# Mutating a minibinder against an ABM domain-containing protein

The target is an ABM domain-containing protein, or possibly one domain of it. The site spans a helical stretch and a neighbouring strand, and the binder is a helical miniprotein of 70 residues. All structures and binding outcomes here are computed predictions, not measurements.

Target sequence: METSMETTLLAAFTGSPAPTTFIVNVIHVHPGKQEEAFAIIQDVVHYVAERKEGFLWSSLAKSTDGQTVVNVEAIQGAGSVDEFFSDPAFVEKFRKLDTVSKSEFHTYRVDDLVLPKLKTA

Starting binder: MKLSQSDKMFIKGFAKKGDLKALKKIYDDYKEANNEEELREFKEAAEKKLKKYYPDGNSSILFEFKKIFY

This is the structural model for those sequences.
Amino acid sequence: METSMETTLLAAFTGSPAPTTFIVNVIHVHPGKQEEAFAIIQDVVHYVAERKEGFLWSSLAKSTDGQTVVNVEAIQGAGSVDEFFSDPAFVEKFRKLDTVSKSEFHTYRVDDLVLPKLKTA
Amino acid sequence: MKLSQSDKMFIKGFAKKGDLKALKKIYDDYKEANNEEELREFKEAAEKKLKKYYPDGNSSILFEFKKIFY
């Protein structure tokens, strides 16, 4: 009854199973708009997290050079987003982001997760 | 070209549902911005997706689309 070492470590760090899909949005903010863009995408992601089947977690980060915000959304399953693109509440929230930034997003199948080996003394 | 990646995805989603009111709401935002190129691109993208999802050409949804947007 052995759990994979990599699977066990990932679960311990995230409290979630290993993702099979990433949705990544690199948000190129307008000058001086990083904080505003972050607040908007944060609201969008919280809306999605409560409603998306298979949602595991999201990592939201601001680039240290002030140029971008990134959302890395981890999903167990196919990760379809079709229903959200026709959800008026989602669209209203997401279009606010377009006023201060330009989104570049893709859906990725997770083909590998590389974790460090455990150190032995 | 002025349509954002997100706008293209919203057009696809609302066209798939046949939600002409939602499409009109987005179109009106472009119209208020007074951007003629984006207005044309929006109508063309929306019509293309509606034809894809309702392919019989004589469906009431394509007929209503043309009444609303043309």

On the target, the helical part includes F85, S86, P88, F90, V91, F94, R95 and D98, and the strand runs from S103 to H106. Each mutant is made from the best design so far and compared with it.

## K12W/F14L

Is there any predicted binding penalty from K12W/F14L?

Result: Yes, a penalty, and the mutant has no reliable pose. In the binder's helix 1, K12 only grazes target D82, while F14 rests against target S86, P88 and V91. Leucine may cover that patch less well than a ring, though the bulky tryptophan could equally be responsible. The starting design stays.

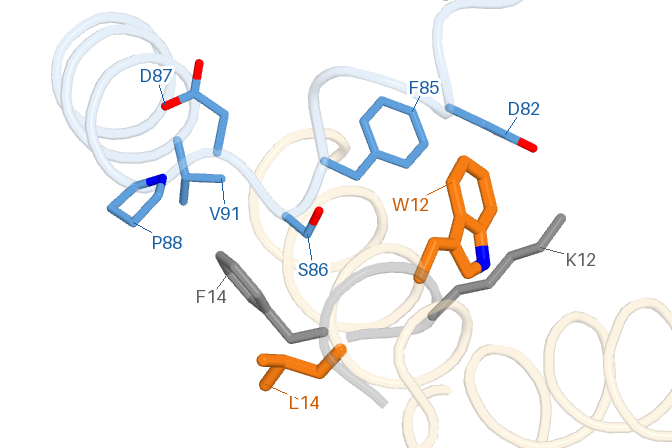
F14L and K12W near target D82, S86, P88 and V91, with old side chains gray, new ones orange and target residues blue. The close-ups each come from a single predicted structure, whose polar contacts are dashed; only those that persist from model to model count as bonds in the text.

## M9K/A22G

With M9K/A22G, would you expect a stronger or weaker binder?

Result: Stronger, by prediction. Binder K9, in helix 1, lies against target F85 and F105 as methionine did, plausibly using its hydrocarbon stem while its charge stays in water. Position 22 in helix 2 has no lasting target contact either way, but nearby I26 gains one with target V91. Neither mutation can be credited alone, and both carry forward.

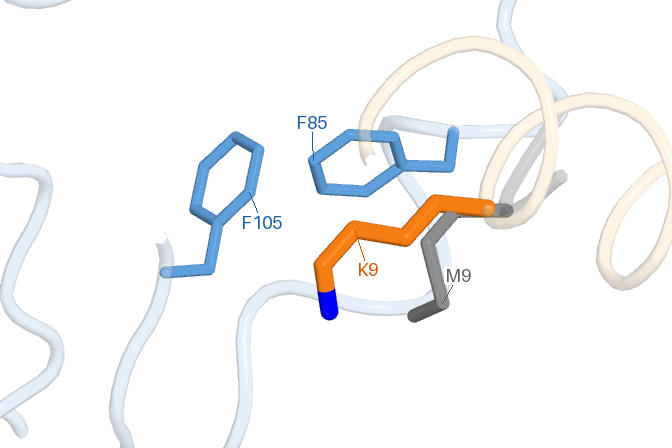
M9K beside target F85 and F105.

## K9R/I26V

Does K9R/I26V weaken predicted binding?

Result: No, binding looks unaffected. Binder R9 keeps both aromatic contacts and adds a salt bridge to target D82. In helix 2, the shorter V26 hardly reaches target V91 and R95, which isoleucine packs against, and binder F10 loses target F90. Gains and losses may cancel. Neither mutation is kept.

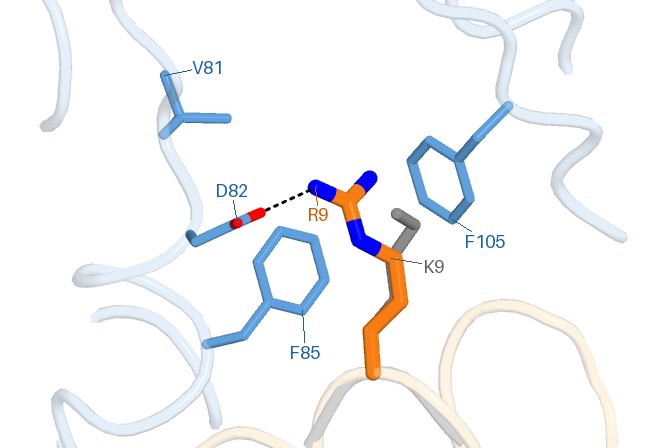
K9R near target D82, F85 and F105.

## K9H/K17A

Comment on whether K9H/K17A favours or disfavours modelled binding.

Result: It does neither. Binder H9 takes over the packing on target F85 and F105. Alanine at 17, in helix 1, gives up most of lysine's contact with target S86. Binder S4 gains a hydrogen bond to target D98, while I26 loses target V91. K17's contact seems dispensable here, but neither mutation is adopted.

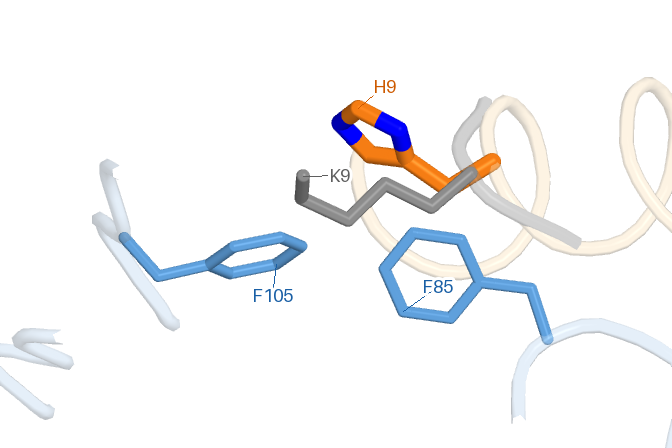
K9H beside target F85 and F105.

## Q5N/F10W

How would you describe the predicted impact of Q5N/F10W on binding?

Result: Strongly negative, most likely, with no dependable pose. Binder F10, in helix 1, nestles among target F85, F90, V91, F94 and R95, where tryptophan may be too large. Binder Q5, in the same helix, packs on target F105 and hydrogen-bonds to its backbone, which the shorter asparagine might not reach. Both mutations are dropped.

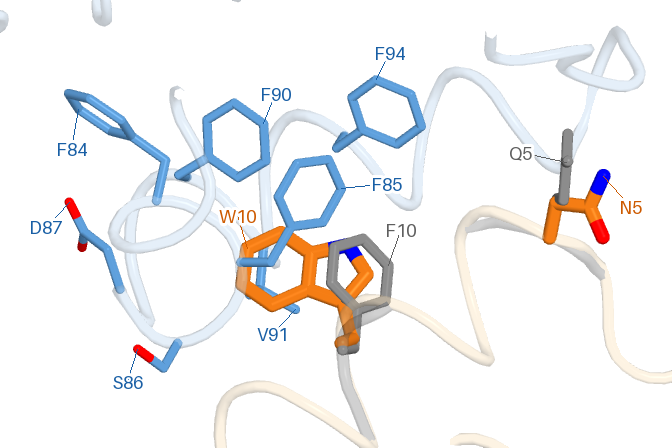
F10W and Q5N laid onto the earlier design's pose, with target F85, F90, V91 and F94.

## K9R/F10L

Is predicted binding better after K9R/F10L, or not?

Result: Not. It is far worse, and the binder cannot be placed confidently. Arginine at binder position 9 is tolerated in K9R/I26V, so suspicion falls on F10L. Leucine is hydrophobic but lacks the broad, flat ring that phenylalanine sets among the target's aromatics. The pair is discarded.

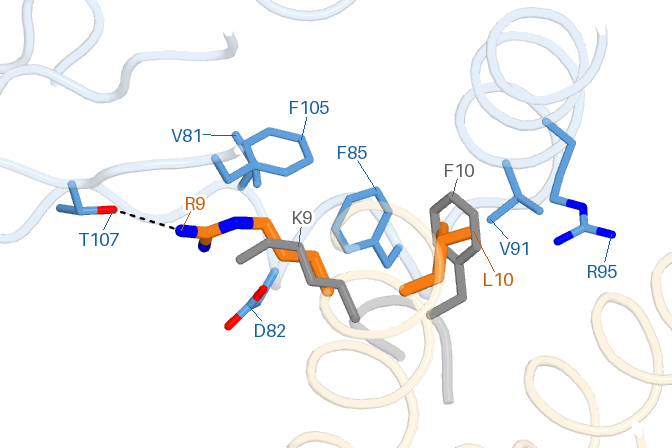
F10L and K9R near target D82, F85, V91, R95 and F105.

## F10M/I26K

Does the model show any binding penalty from F10M/I26K?

Result: Yes, a large one, with no trustworthy pose. Flexible methionine may fill the hollow around binder F10 poorly. Lysine also puts a positive charge where binder I26 packs against target V91 and the positive R95. Either could hurt, and neither is kept.

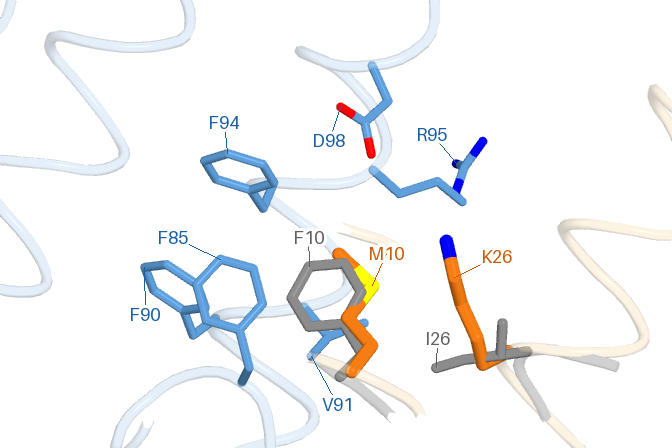
F10M and I26K near target F85, F90, V91, F94 and R95.

## Q5G/K17P

Would you expect Q5G/K17P to make a stronger or weaker binder?

Result: Much weaker in the prediction, and its placement is uncertain. The binder gives up the side chains that meet target F105 and S86. Glycine and proline also tend to destabilise helices, so helix 1 itself may suffer. The best design so far stands.

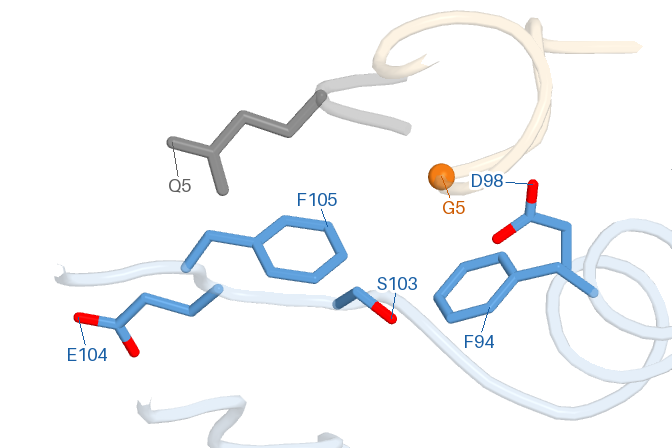
Q5G laid onto the earlier design's pose, near target S103, E104 and F105.

## Q5G/F14Y

Is Q5G/F14Y predicted to weaken binding?

Result: Yes, it is. Binder G5 loses the hydrogen bond and only brushes target S103 and F105, whereas Y14 retains phenylalanine's contacts with target S86 and V91. Binder K12 gains a salt bridge to target D82, but F10 loses target F90 and I26 loses target V91. The missing side chain at 5 is a plausible cause, though not isolated. Both mutations are dropped.

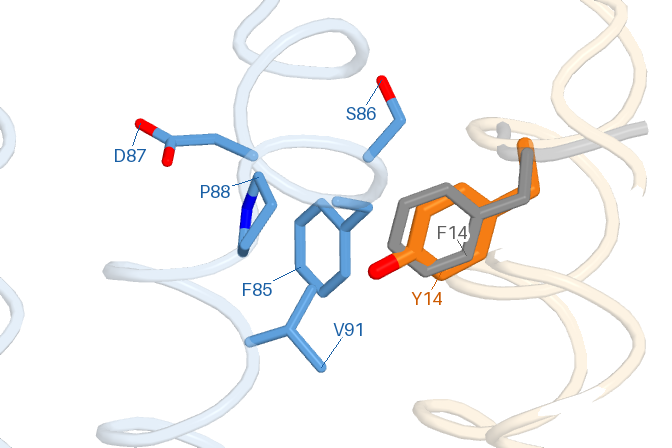
F14Y beside target S86, P88 and V91.

## Q5R/F14M

Comment on whether Q5R/F14M favours or disfavours binding in the model.

Result: It heavily disfavours binding, and no clear pose emerges. Arginine at binder position 5 may be too long for the space where glutamine meets target F105. Methionine at 14 removes the ring lying on target S86 and V91, as leucine does in K12W/F14L. Neither mutation carries forward.

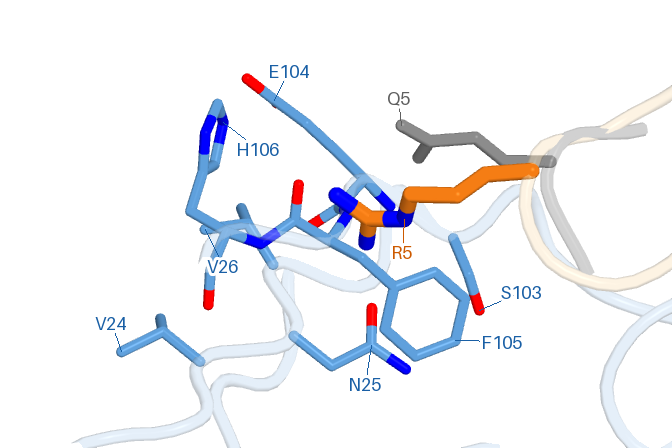
Q5R laid onto the earlier design's pose, near target S103, E104, F105 and H106.

## Q5F/D19N

What impact would you predict for Q5F/D19N on binding?

Result: Positive, most likely. Binder F5 trades glutamine's backbone hydrogen bond for wider packing across target E104, F105 and H106, suggesting that a flat ring suits this strand. In a binder loop, N19 just skims target P88, where aspartate has no stable contact. Binder S4 gains a hydrogen bond to target D98, and I26 loses target V91. The mutations share the credit, and both are kept.

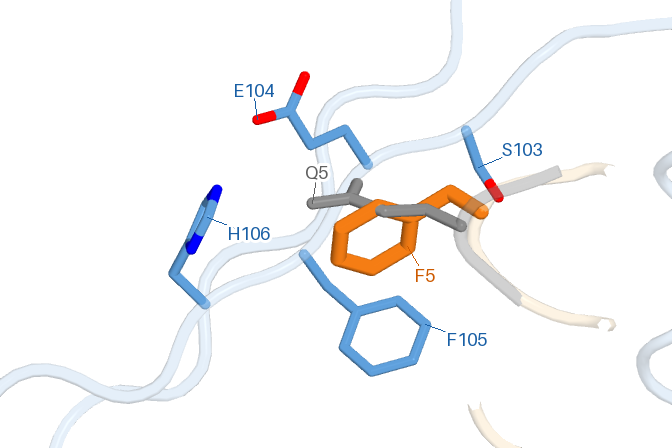
Q5F beside target E104, F105 and H106.

## F5W/S6T

Is modelled binding better after F5W/S6T, or not?

Result: No, it is worse. Binder W5 packs only on target F105, giving up E104 and H106. T6, next along helix 1, keeps serine's contact with target F94 and hydrogen-bonds to D98. However, binder S4 loses its own bond to D98, and K9 loses target F105. The larger ring may seat this end of the helix less well. F5 and S6 remain.

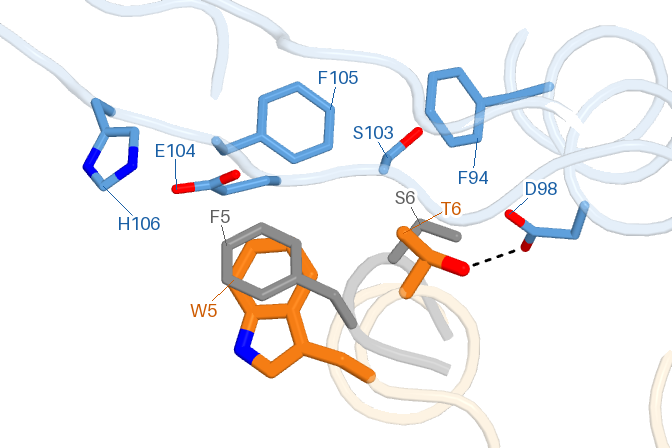
S6T and F5W near target F94, D98, E104, F105 and H106.

## S4A/K9L

Does S4A/K9L carry any predicted binding penalty?

Result: Yes, a penalty. In the loop before the binder's helix 1, alanine lacks the hydroxyl with which S4 bonds to target D98. Binder L9 still contacts target F85 and F105, but F5 loses target E104. The lost hydrogen bond may matter, and extra hydrophobicity at 9 brings no evident compensation. The pair is dropped.

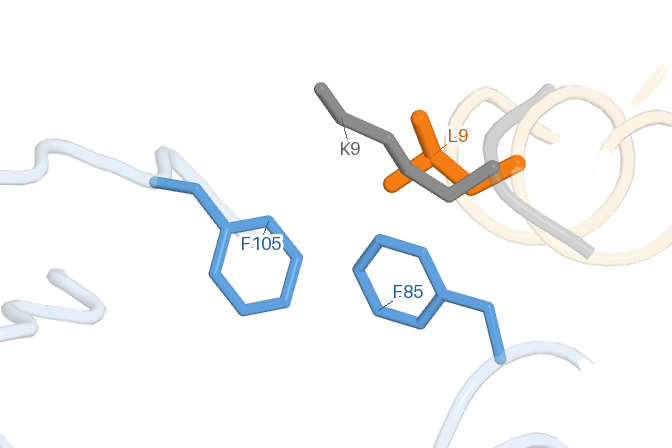
K9L beside target F85 and F105.

## A45L/S60E

If A45L/S60E were made, would you predict a stronger or weaker binder?

Result: Stronger. Binder positions 45, in helix 3, and 60, in helix 4, make no sustained target contact before or after, so contacts do not explain the gain. Leucine might improve internal packing, and glutamate generally favours helices more than serine does. Both join the best design so far.

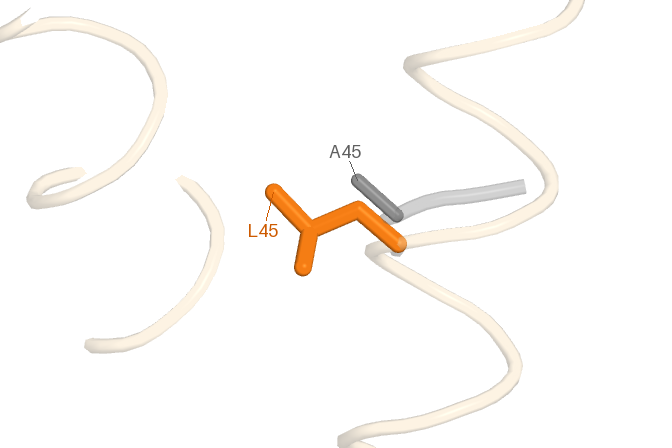
A45L, with no target residue close enough to draw.

## E38K/F63K

Does E38K/F63K weaken computed binding?

Result: Yes, severely. Binder positions 38, in helix 3, and 63, in helix 4, stay off the target, yet the interface shifts. Binder D7 loses its salt bridge to target R95 and F10 loses target F90, while K9 pairs with target D82 and D29 packs on R95. Reversing one charge and replacing an aromatic with another charge may disturb the binder's fold. Neither is retained.

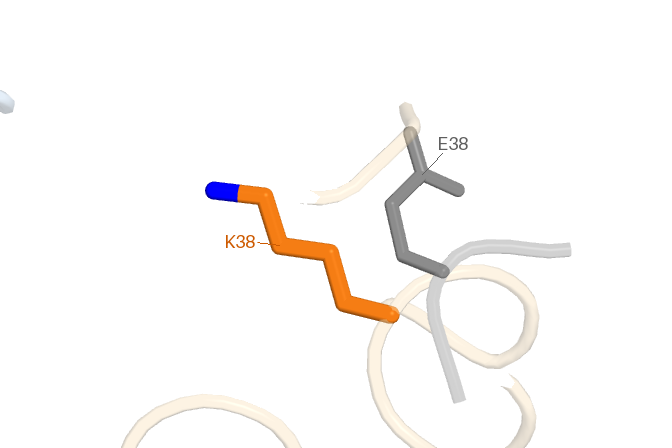
E38K, with no target residue near enough to show.

## K9W/G13L

Comment on whether K9W/G13L favours or disfavours predicted binding.

Result: It strongly disfavours binding, leaving the pose unresolved. Binder G13, in helix 1, lightly touches target F85 and S86 despite having no side chain, so leucine may not fit. Tryptophan, one turn away, could crowd target F85 and F105, where K9 lies. Both are discarded.

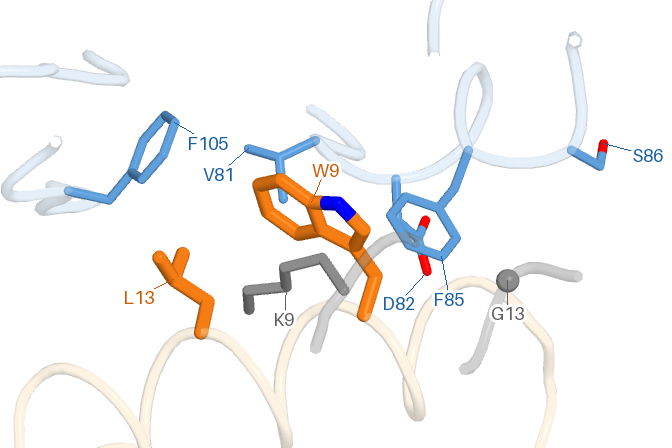
K9W and G13L near target F85, S86 and F105.

## K9M/K17L

How would you describe the modelled impact of K9M/K17L on binding?

Result: Very negative, most likely, with no convincing pose. Methionine at binder position 9 packs on target F85 and F105 in the starting design, so it can fit. Leucine at 17 may suit the polar target S86 poorly, or losing two charges may alter how the helix docks. Both lysines stay.

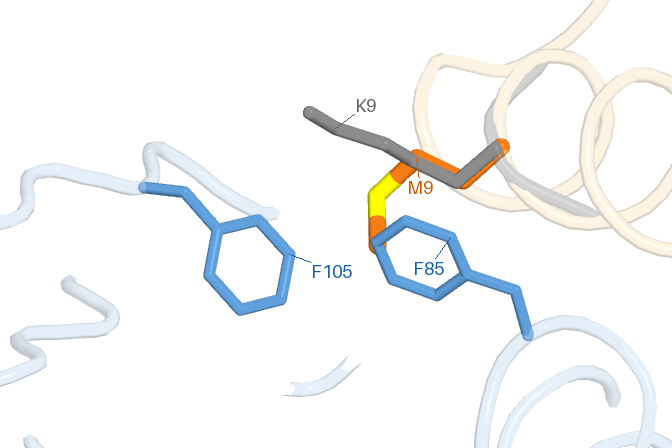
K9M beside target F85 and F105.

## K17R/K25L

Is binding expected to be better after K17R/K25L, or not?

Result: No, it is predicted to be far worse. Binder R17 keeps lysine's packing on target S86 and adds a hydrogen bond to it. In helix 2, L25 grazes target R95, where lysine has no regular contact. These contacts do not account for the drop, and neither mutation is kept.

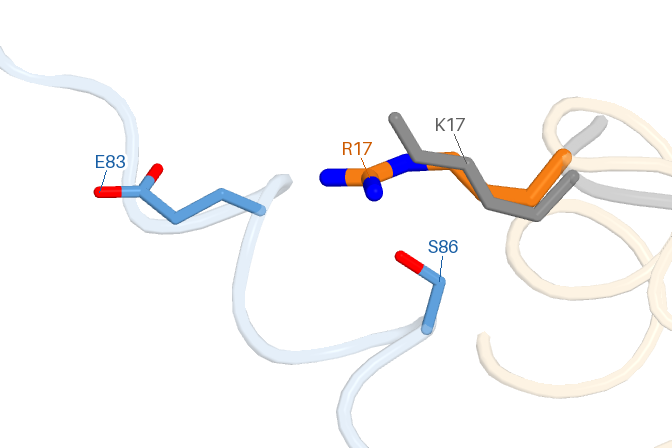
K17R near target E83 and S86.

## The final design

The best design overall carries Q5F/M9K/D19N/A22G/A45L/S60E. It is predicted to bind far better than the start, with a confidently modelled interface.

Final binder: MKLSFSDKKFIKGFAKKGNLKGLKKIYDDYKEANNEEELREFKELAEKKLKKYYPDGNSEILFEFKKIFY

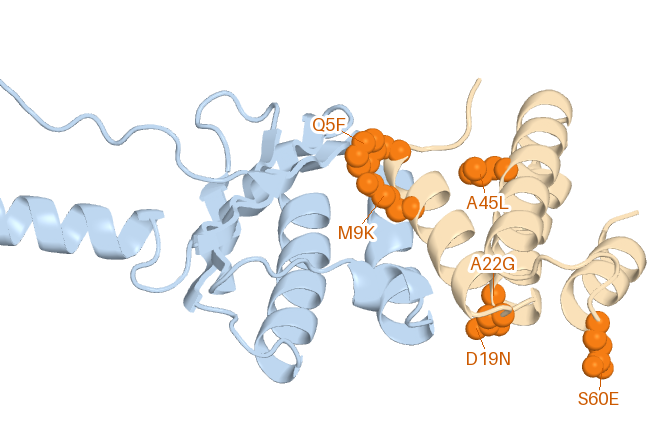
The whole final complex, with the target pale blue, the binder pale orange and side chains that differ from the start as orange spheres.

## What this target wants

The predictions favour three phenylalanines along the binder's helix 1: F5 on target E104, F105 and H106; F10 among target F85, F90, V91, F94 and R95; and F14 on target S86, P88 and V91. Every mutant replacing one fares worse, although each also carries a second mutation.

Binder position 9 appears to suit a side chain that packs on target F85 and F105 and has a polar end: lysine, arginine or histidine. At the edges, the favoured design has binder S4 and S6 hydrogen-bonding to target D98, with D7 and D29 forming salt bridges to target R95 and I26 packing against it.

The predictions argue for avoiding tryptophan on the binding face, bulk at binder position 13, glycine at 5, proline at 17 and charge in place of F63. An added polar contact does not guarantee better predicted binding, and mutations away from the interface can shift it in either direction.